The starting design is an 85-residue minibinder modelled against a Flavobacterium response regulator, possibly just one domain of that protein.

Target sequence: MLKKRSVILLIDDDSVIDFLHKKLLIRAGITDPIITLYNGKTAIDELLKLNNQLNENDTILALLDINMPVLDGWGFLQELAVINSSLKFKLELFIVSSSSNPDDIIKSKSNPYVIDYLNKPLTSENIIKYLL

Starting design: EEEEEEESEEELEEEEEEEERYIRQLLMLLRIVLVFMVEMRAENNEDEDSEEEFRELQSVYRYLKRELVKAIRRLAMYRAARAAQ

Backbone model:
Amino acid sequence: MLKKRSVILLIDDDSVIDFLHKKLLIRAGITDPIITLYNGKTAIDELLKLNNQLNENDTILALLDINMPVLDGWGFLQELAVINSSLKFKLELFIVSSSSNPDDIIKSKSNPYVIDYLNKPLTSENIIKYLL
Amino acid sequence: EEEEEEESEEELEEEEEEEERYIRQLLMLLRIVLVFMVEMRAENNEDEDSEEEFRELQSVYRYLKRELVKAIRRLAMYRAARAAQ
Repeated sequence: MLKKRSVILLIDDDSVIDFLHKKLLIRAGITDPIITLYNGKTAIDELLKLNNQLNENDTILALLDINMPVLDGWGFLQELAVINSSLKFKLELFIVSSSSNPDDIIKSKSNPYVIDYLNKPLTSENIIKYLL
Repeated sequence: EEEEEEESEEELEEEEEEEERYIRQLLMLLRIVLVFMVEMRAENNEDEDSEEEFRELQSVYRYLKRELVKAIRRLAMYRAARAAQ
């Protein structure tokens, strides 16, 4: 049985990408709430807010861009490492980026909080294979 | 040394194959976005929210076309580099 996620976070400062990914997720059958966040700082704040509302039975899916203003994806992951032990819910996090830099791919895949690296834009195949 | 001149044929072939795959993915997304736009017009909605969403789909379409043009140019560069060997 597939677990339903309590919320999906789209963490990307590009509103065109956020809109595309939201439409693709809905087309694939996702009915969970989708929250769009435009930088790493507001994304950390949202995780902490959700931590007051959710528990160990909840799962959050997060799609994290690397290049963002205020706090980028790497900065988000550093802050996540600080707060992770206090989070009650399960976090399933993917990096979704247009970077072709091999160092970014290696760094993403070596991070203990990152399930995998996916190229932006997501395709319906990526969503079905990795996110559902 | 000749090692620098003989940048691996395997590396160039891999770059070309990756770019071809990316182009196919972009073409599939463009088709999906066109389907979204056709579905919205078939609904014959006249409200402002529907018109705003349609404009957002047009922005996505333009974004994907721009990415496709970039990918096609990179593919041409890889093919030219391989032909020069």

The binder meets the target with two helices. On the first, Q25, L26 and L29 lie near the target's P121 and T123, while I32 and F36 cover the target's L24, with F36 extending to K23 and R27. On the second, E53, E56, L57 and V60 surround the target's F19, E53 forms a salt bridge with target K23, and Y63 rests against target V16 and I17.

All structures and binding effects here are computed, with no experimental measurement behind them. Each design makes replacements in the working design, the best binder so far, and is compared with it.

Q: What does F36Y do on the first helix?

A: It is expected to reduce affinity. Phenylalanine lies snugly against the target's K23, L24 and R27, whereas tyrosine only grazes K23 and R27. The added hydroxyl may be hard to accommodate among leucine and the carbon stems of the charged side chains. F36 stays.

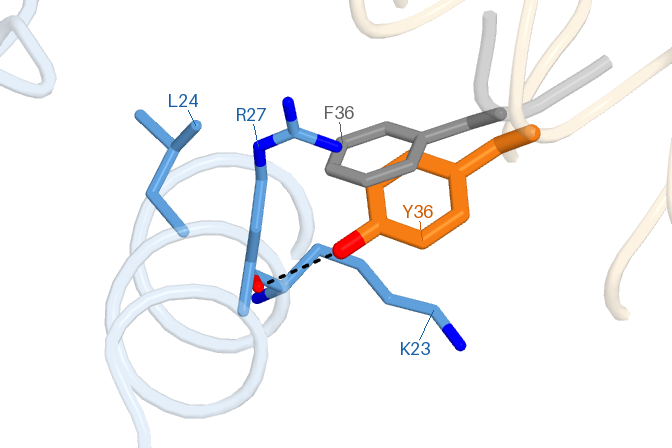
F36Y beside target K23, L24 and R27, with the old side chain gray, the new one orange and target residues blue. The close-ups each come from a single predicted structure, whose polar contacts are dashed; some don't hold up in repeat predictions, and the text doesn't count them.

Q: How does V60Y fare on the second helix?

A: It comes out far behind in the prediction. Valine sits among the target's V16, F19 and L20, and with tyrosine the binder can no longer be placed reliably. A large ring probably overfills this hydrophobic spot, so valine is retained.

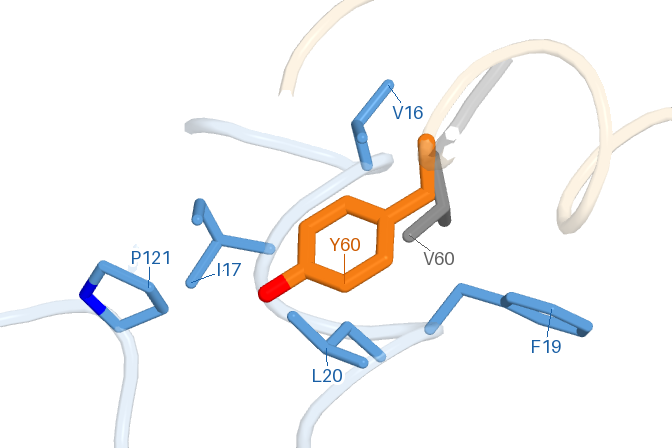
V60Y laid onto the earlier design's pose, with target V16, I17, F19, L20 and P121.

Q: What happens with Q25A + E53D?

A: The pair is computed to be unfavorable and is dropped. Alanine keeps glutamine's contact with target T123. Aspartate still meets target F19 but loses the salt bridge to K23, plausibly because it is shorter than glutamate. Binder Y22 gains a hydrogen bond to the backbone of target K120, while binder L29 leaves target P121. Neither replacement can be blamed individually.

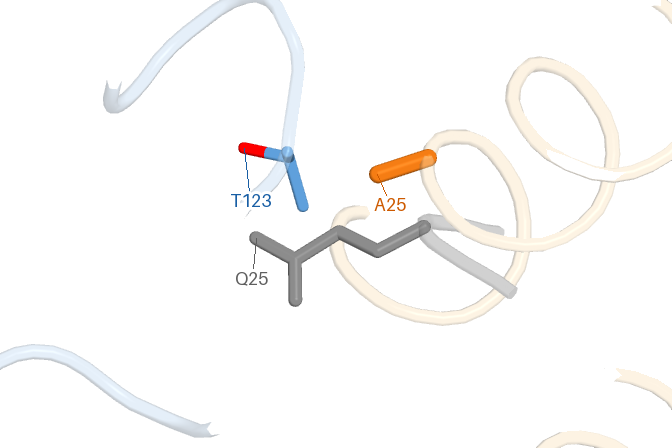
Q25A with target T123.

Q: What is the effect of S59N?

A: Predicted affinity is essentially unchanged. Serine and asparagine both just brush the target's V16, suggesting that either small polar side chain suits this edge of the interface. The working design keeps serine.

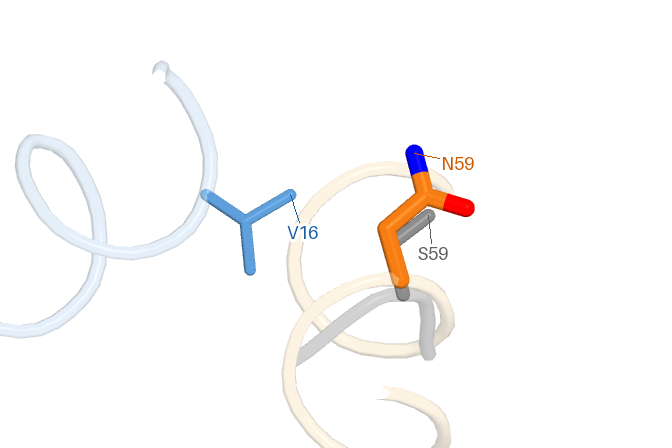
S59N with target V16.

Q: How does F36S compare?

A: The predicted effect is strongly negative. Serine removes the ring that covered the target's K23, L24 and R27, and no dependable binding arrangement emerges. Together with the tyrosine result, this suggests a need for a sizeable, wholly nonpolar side chain. F36 remains.

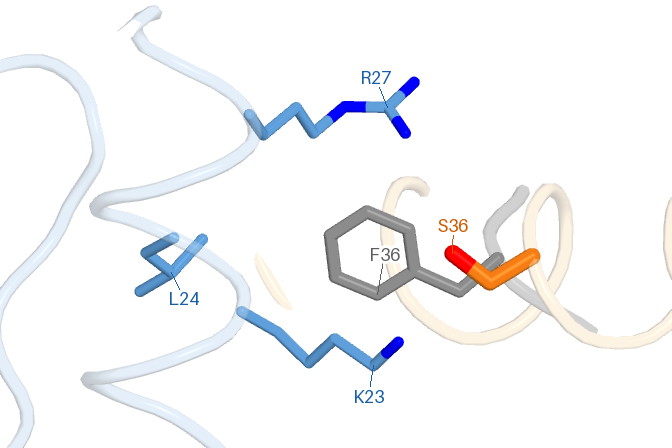
F36S with target K23, L24 and R27.

Q: What follows from E56V?

A: This replacement is expected to hurt and is set aside. Valine touches the target's F19 as glutamate did, but binder E53 loses its salt bridge to target K23. Valine branches close to the backbone, which suits helices poorly and might disturb that neighbor.

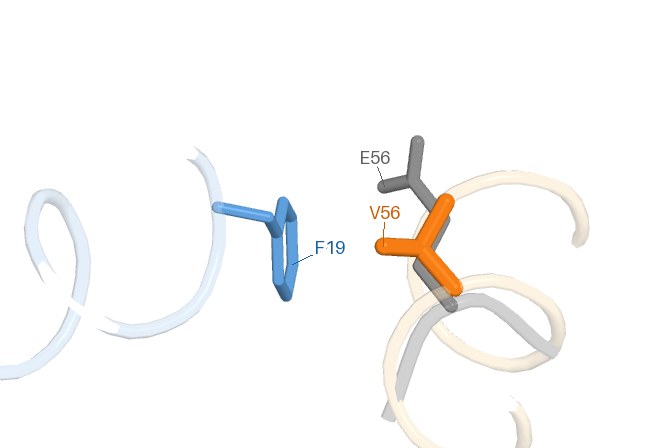
E56V with target F19.

Q: Where does E53Q + L64Q land?

A: It falls far behind in the prediction, and the working design stands. E53Q removes the charge that paired with target K23, from a side chain that also met F19. L64Q puts a polar amide where leucine lightly touched target L20 and P121. The resulting complex is too uncertain to read, and either change could be responsible.

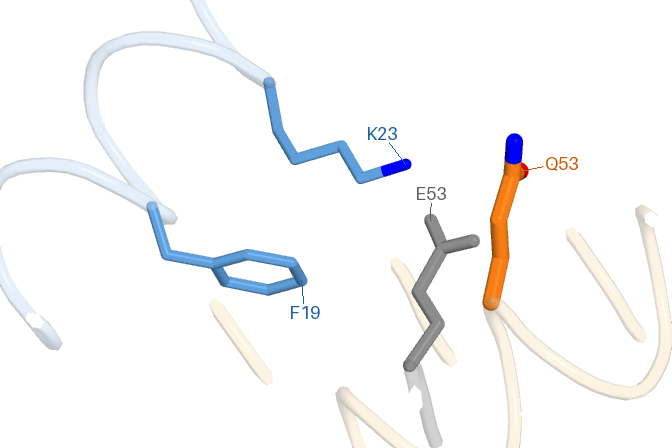
E53Q with target F19 and K23.

Q: What about I32V + L57K?

A: This design is expected to reduce affinity sharply, and neither replacement is kept. The binder's I32 met target L24, and its L57 met target F19. The variant has no trustworthy placement. Shortening one hydrophobic side chain and charging another near target K23 could each be costly, but their effects cannot be separated.

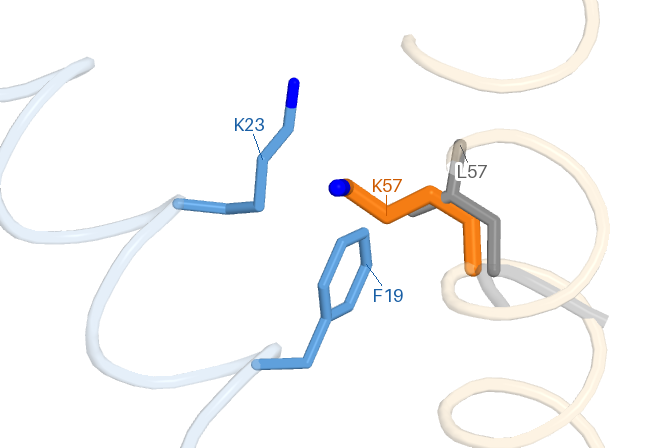
L57K laid onto the earlier design's pose, with target F19 and K23.

Q: What does L64K do on its own?

A: It is computed to be highly unfavorable. Leucine makes only glancing contact with the target's L20 and P121, yet lysine leaves the binder's position unresolved. Both lysine here and glutamine in the earlier pair bring polarity to a largely hydrophobic surface, which may be the difficulty. L64 is retained.

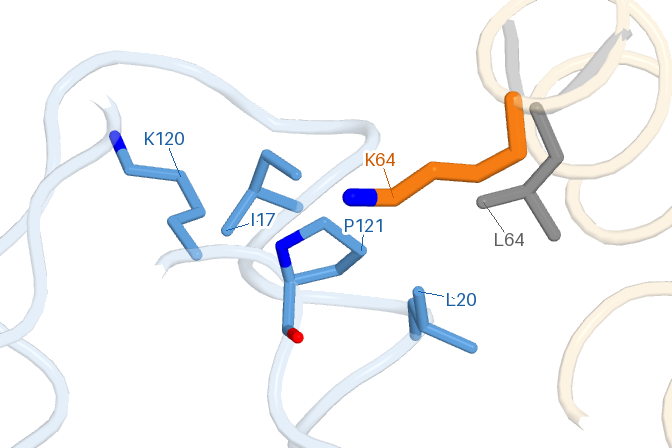
L64K laid onto the earlier design's pose, with target I17, L20, K120 and P121.

Q: How does L26F turn out?

A: The predicted effect is negative, so leucine stays. Phenylalanine preserves the contact with target P121, but binder L29 loses its own contact with that proline. The bulkier ring may keep the next helical turn from settling against the target.

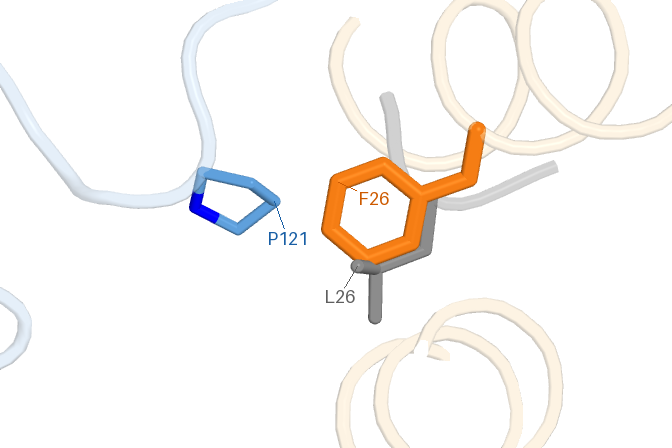
L26F with target P121.

Q: What comes of Y63W?

A: It is expected to hurt. Tyrosine lies against the target's V16 and I17, while the tryptophan variant cannot be positioned with confidence. The larger ring system may fit poorly, or the hydroxyl may be missed. Y63 stays.

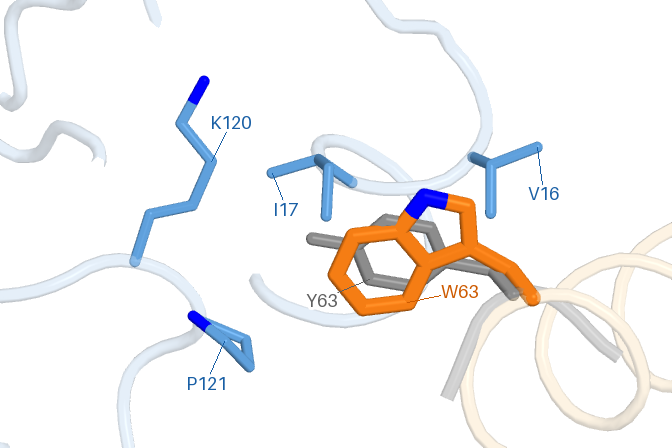
Y63W with target V16, I17, K120 and P121.

Q: And L57I + Y63V?

A: The pair is computed to be very unfavorable and is discarded. Leucine met target F19 and tyrosine met target V16 and I17, but no reliable arrangement shows where their successors sit. Both new side chains are hydrophobic, so shape or helix preference may matter, though the loss cannot be assigned to either alone.

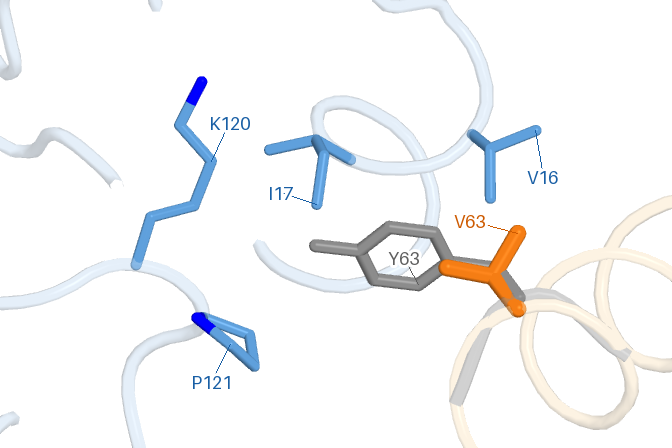
Y63V laid onto the earlier design's pose, with target V16, I17, K120 and P121.

Q: What does E56S change?

A: The prediction is about level with the working design, which keeps E56. Serine maintains the contact with target F19. The negative charge therefore seems dispensable here, and valine's penalty probably has another cause, such as its shape.

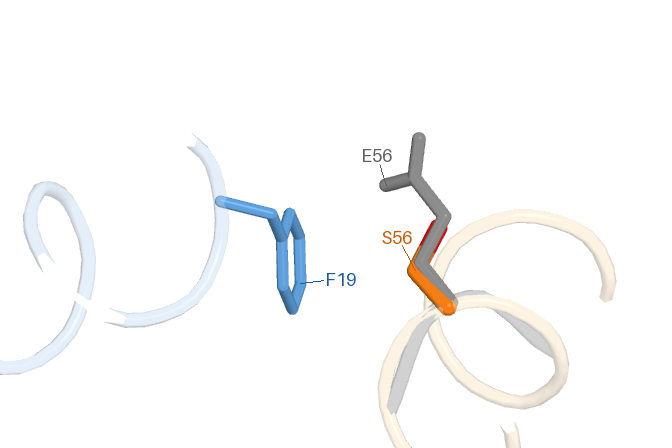
E56S with target F19.

Q: What is the result of R73E, farther along the second helix?

A: It is expected to enhance affinity and joins the working design. Neither arginine nor glutamate touches the target consistently, although binder I32 gains a contact with target P121. Reversing the charge could act indirectly through the binder's own structure, but the contacts do not explain the result.

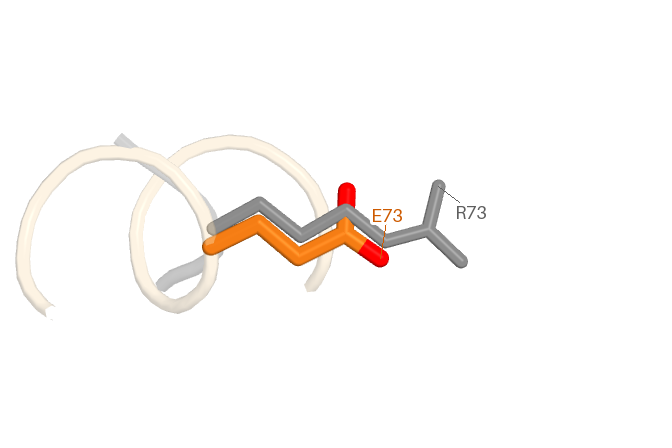
R73E, with the old binder laid onto the new pose and no target residue near enough to draw.

Q: With E73 in place, how does E56H fare?

A: The predicted effect is large and negative, and E56 is kept. Glutamate now only skims the target's F19. Histidine meets it more fully, but the binder moves on the target. Binder Q25 gains contact with target T123 and a hydrogen bond to E125, and binder M28 leaves target P121. Binder L29 trades target I17 and L20 for L24. A closer local contact seems to come at the expense of the wider fit.

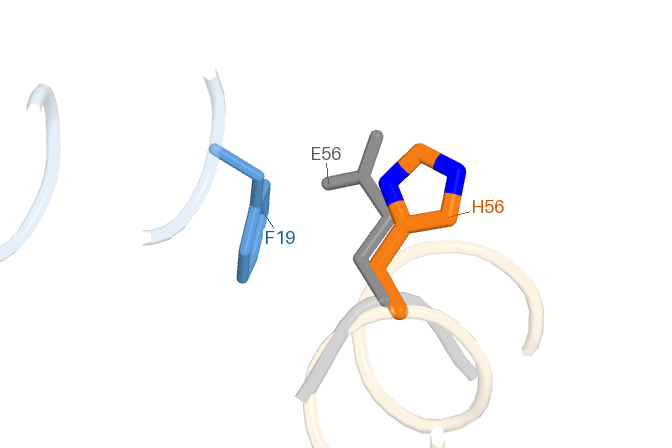
E56H with target F19, the old binder laid onto the new pose.

Q: What does Q25M bring?

A: It comes out ahead in the prediction and is carried forward. In the working design, glutamine lies loosely near the target's I17, S98, K120 and P121. Methionine settles against K120, probably because its flexible, nonpolar side chain suits the carbon stem of lysine better than an amide does.

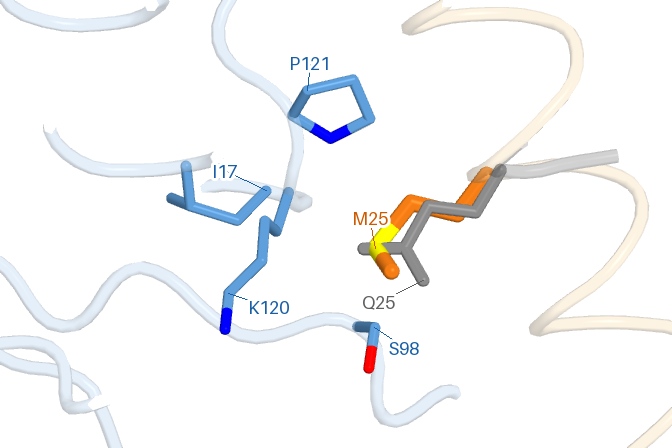
Q25M with target I17, S98, K120 and P121.

Q: How does R21S perform?

A: Expected affinity hardly moves. Arginine rests against the target's S100 and hydrogen bonds to it, whereas serine bonds to the backbone of target S98. One polar link to this loop appears to substitute for another. R21 remains in the working design.

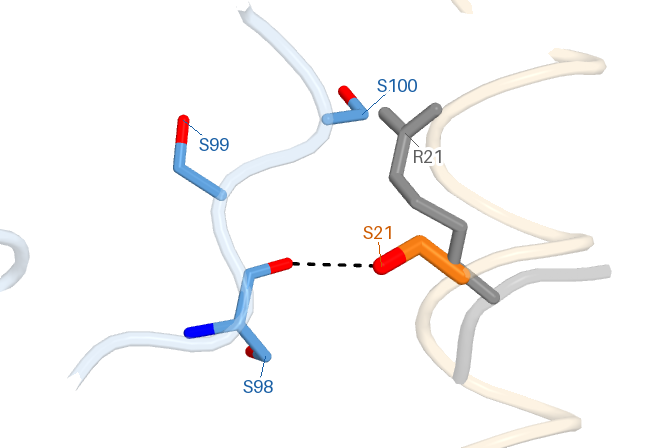
R21S with target S98, S99 and S100.

Q: What happens with M28G + V33A?

A: The pair is expected to help, and both replacements are adopted. Methionine's contact with target P121 and valine's with target L20 each fade to a light touch, while binder I32 gains contact with L20. Smaller neighbors may let I32 sit closer, although the contribution of each replacement is unknown.

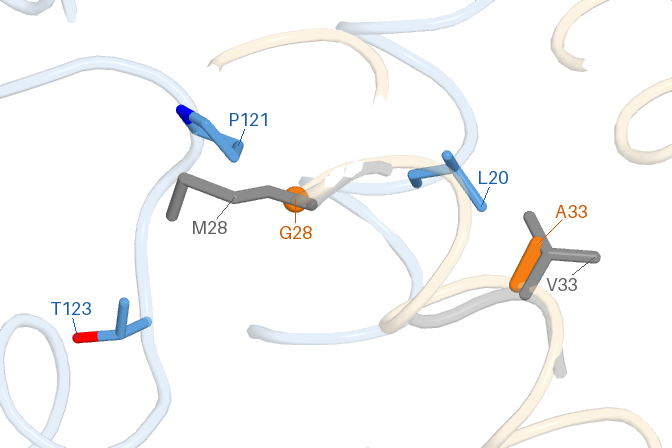
M28G + V33A with target L20, P121 and T123.

Q: What is the effect of E14Q?

A: It is computed to be roughly neutral and is not adopted. Neither side chain makes lasting contact with the target, so removing this charge seems to matter little.

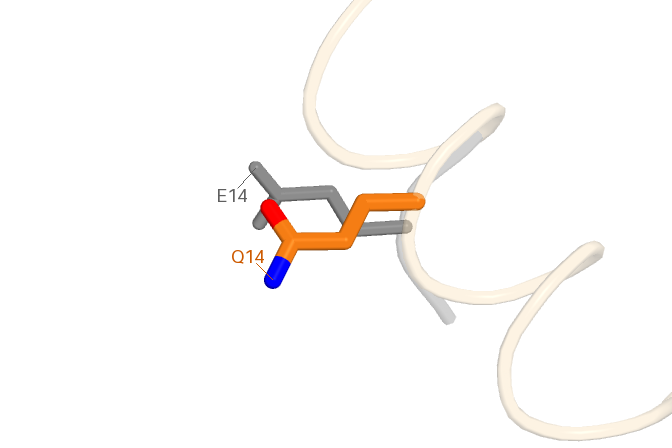
E14Q, with no target residue near enough to draw.

The best design overall carries Q25M + M28G + V33A + R73E. It comes out far ahead of the start in the prediction, and its interface is modelled with confidence.

Final design: EEEEEEESEEELEEEEEEEERYIRMLLGLLRIALVFMVEMRAENNEDEDSEEEFRELQSVYRYLKRELVKAIERLAMYRAARAAQ

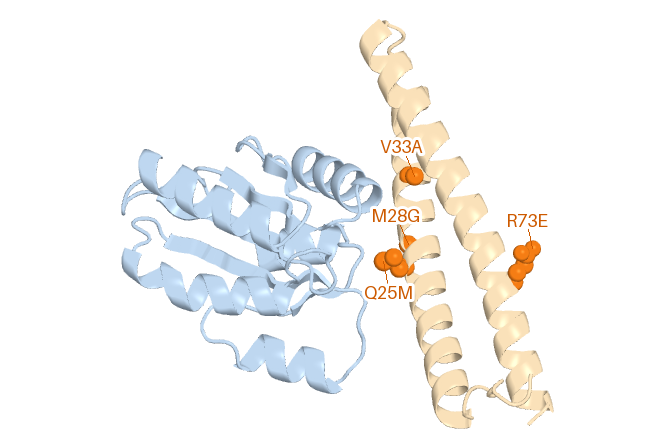
The whole final complex, with the target pale blue, the binder pale orange and side chains that differ from the start as orange spheres.

For this target, the predictions favor well-fitted hydrophobic side chains across its helical face and the loop at P121. On the binder's first helix, M25 meets target I17, K120 and P121, L29 and I32 share target L20 and P121, and F36 covers target K23, L24 and R27. Methionine is preferred to glutamine at 25, leucine to phenylalanine at 26, and phenylalanine to tyrosine or serine at 36. Small residues at 28 and 33 are favored as a pair.

On the second helix, L57 and a compact V60 meet the target's F19, while Y63 and a nonpolar L64 meet its V16. Polar contacts border this core: binder E53 pairs with target K23, binder E39 with target R27, and binder R21 hydrogen bonds to target S100, although serine serves about equally at 21. Position 56 accepts glutamate or serine, and glutamate is favored over arginine at 73 for reasons that remain unclear.

The predictions argue against larger rings at binder positions 60 and 63, lysine at 64, and valine or histidine at 56. They also suggest preserving the salt bridge to target K23, and judging each replacement by what its neighbors gain or lose as well as by its own contacts.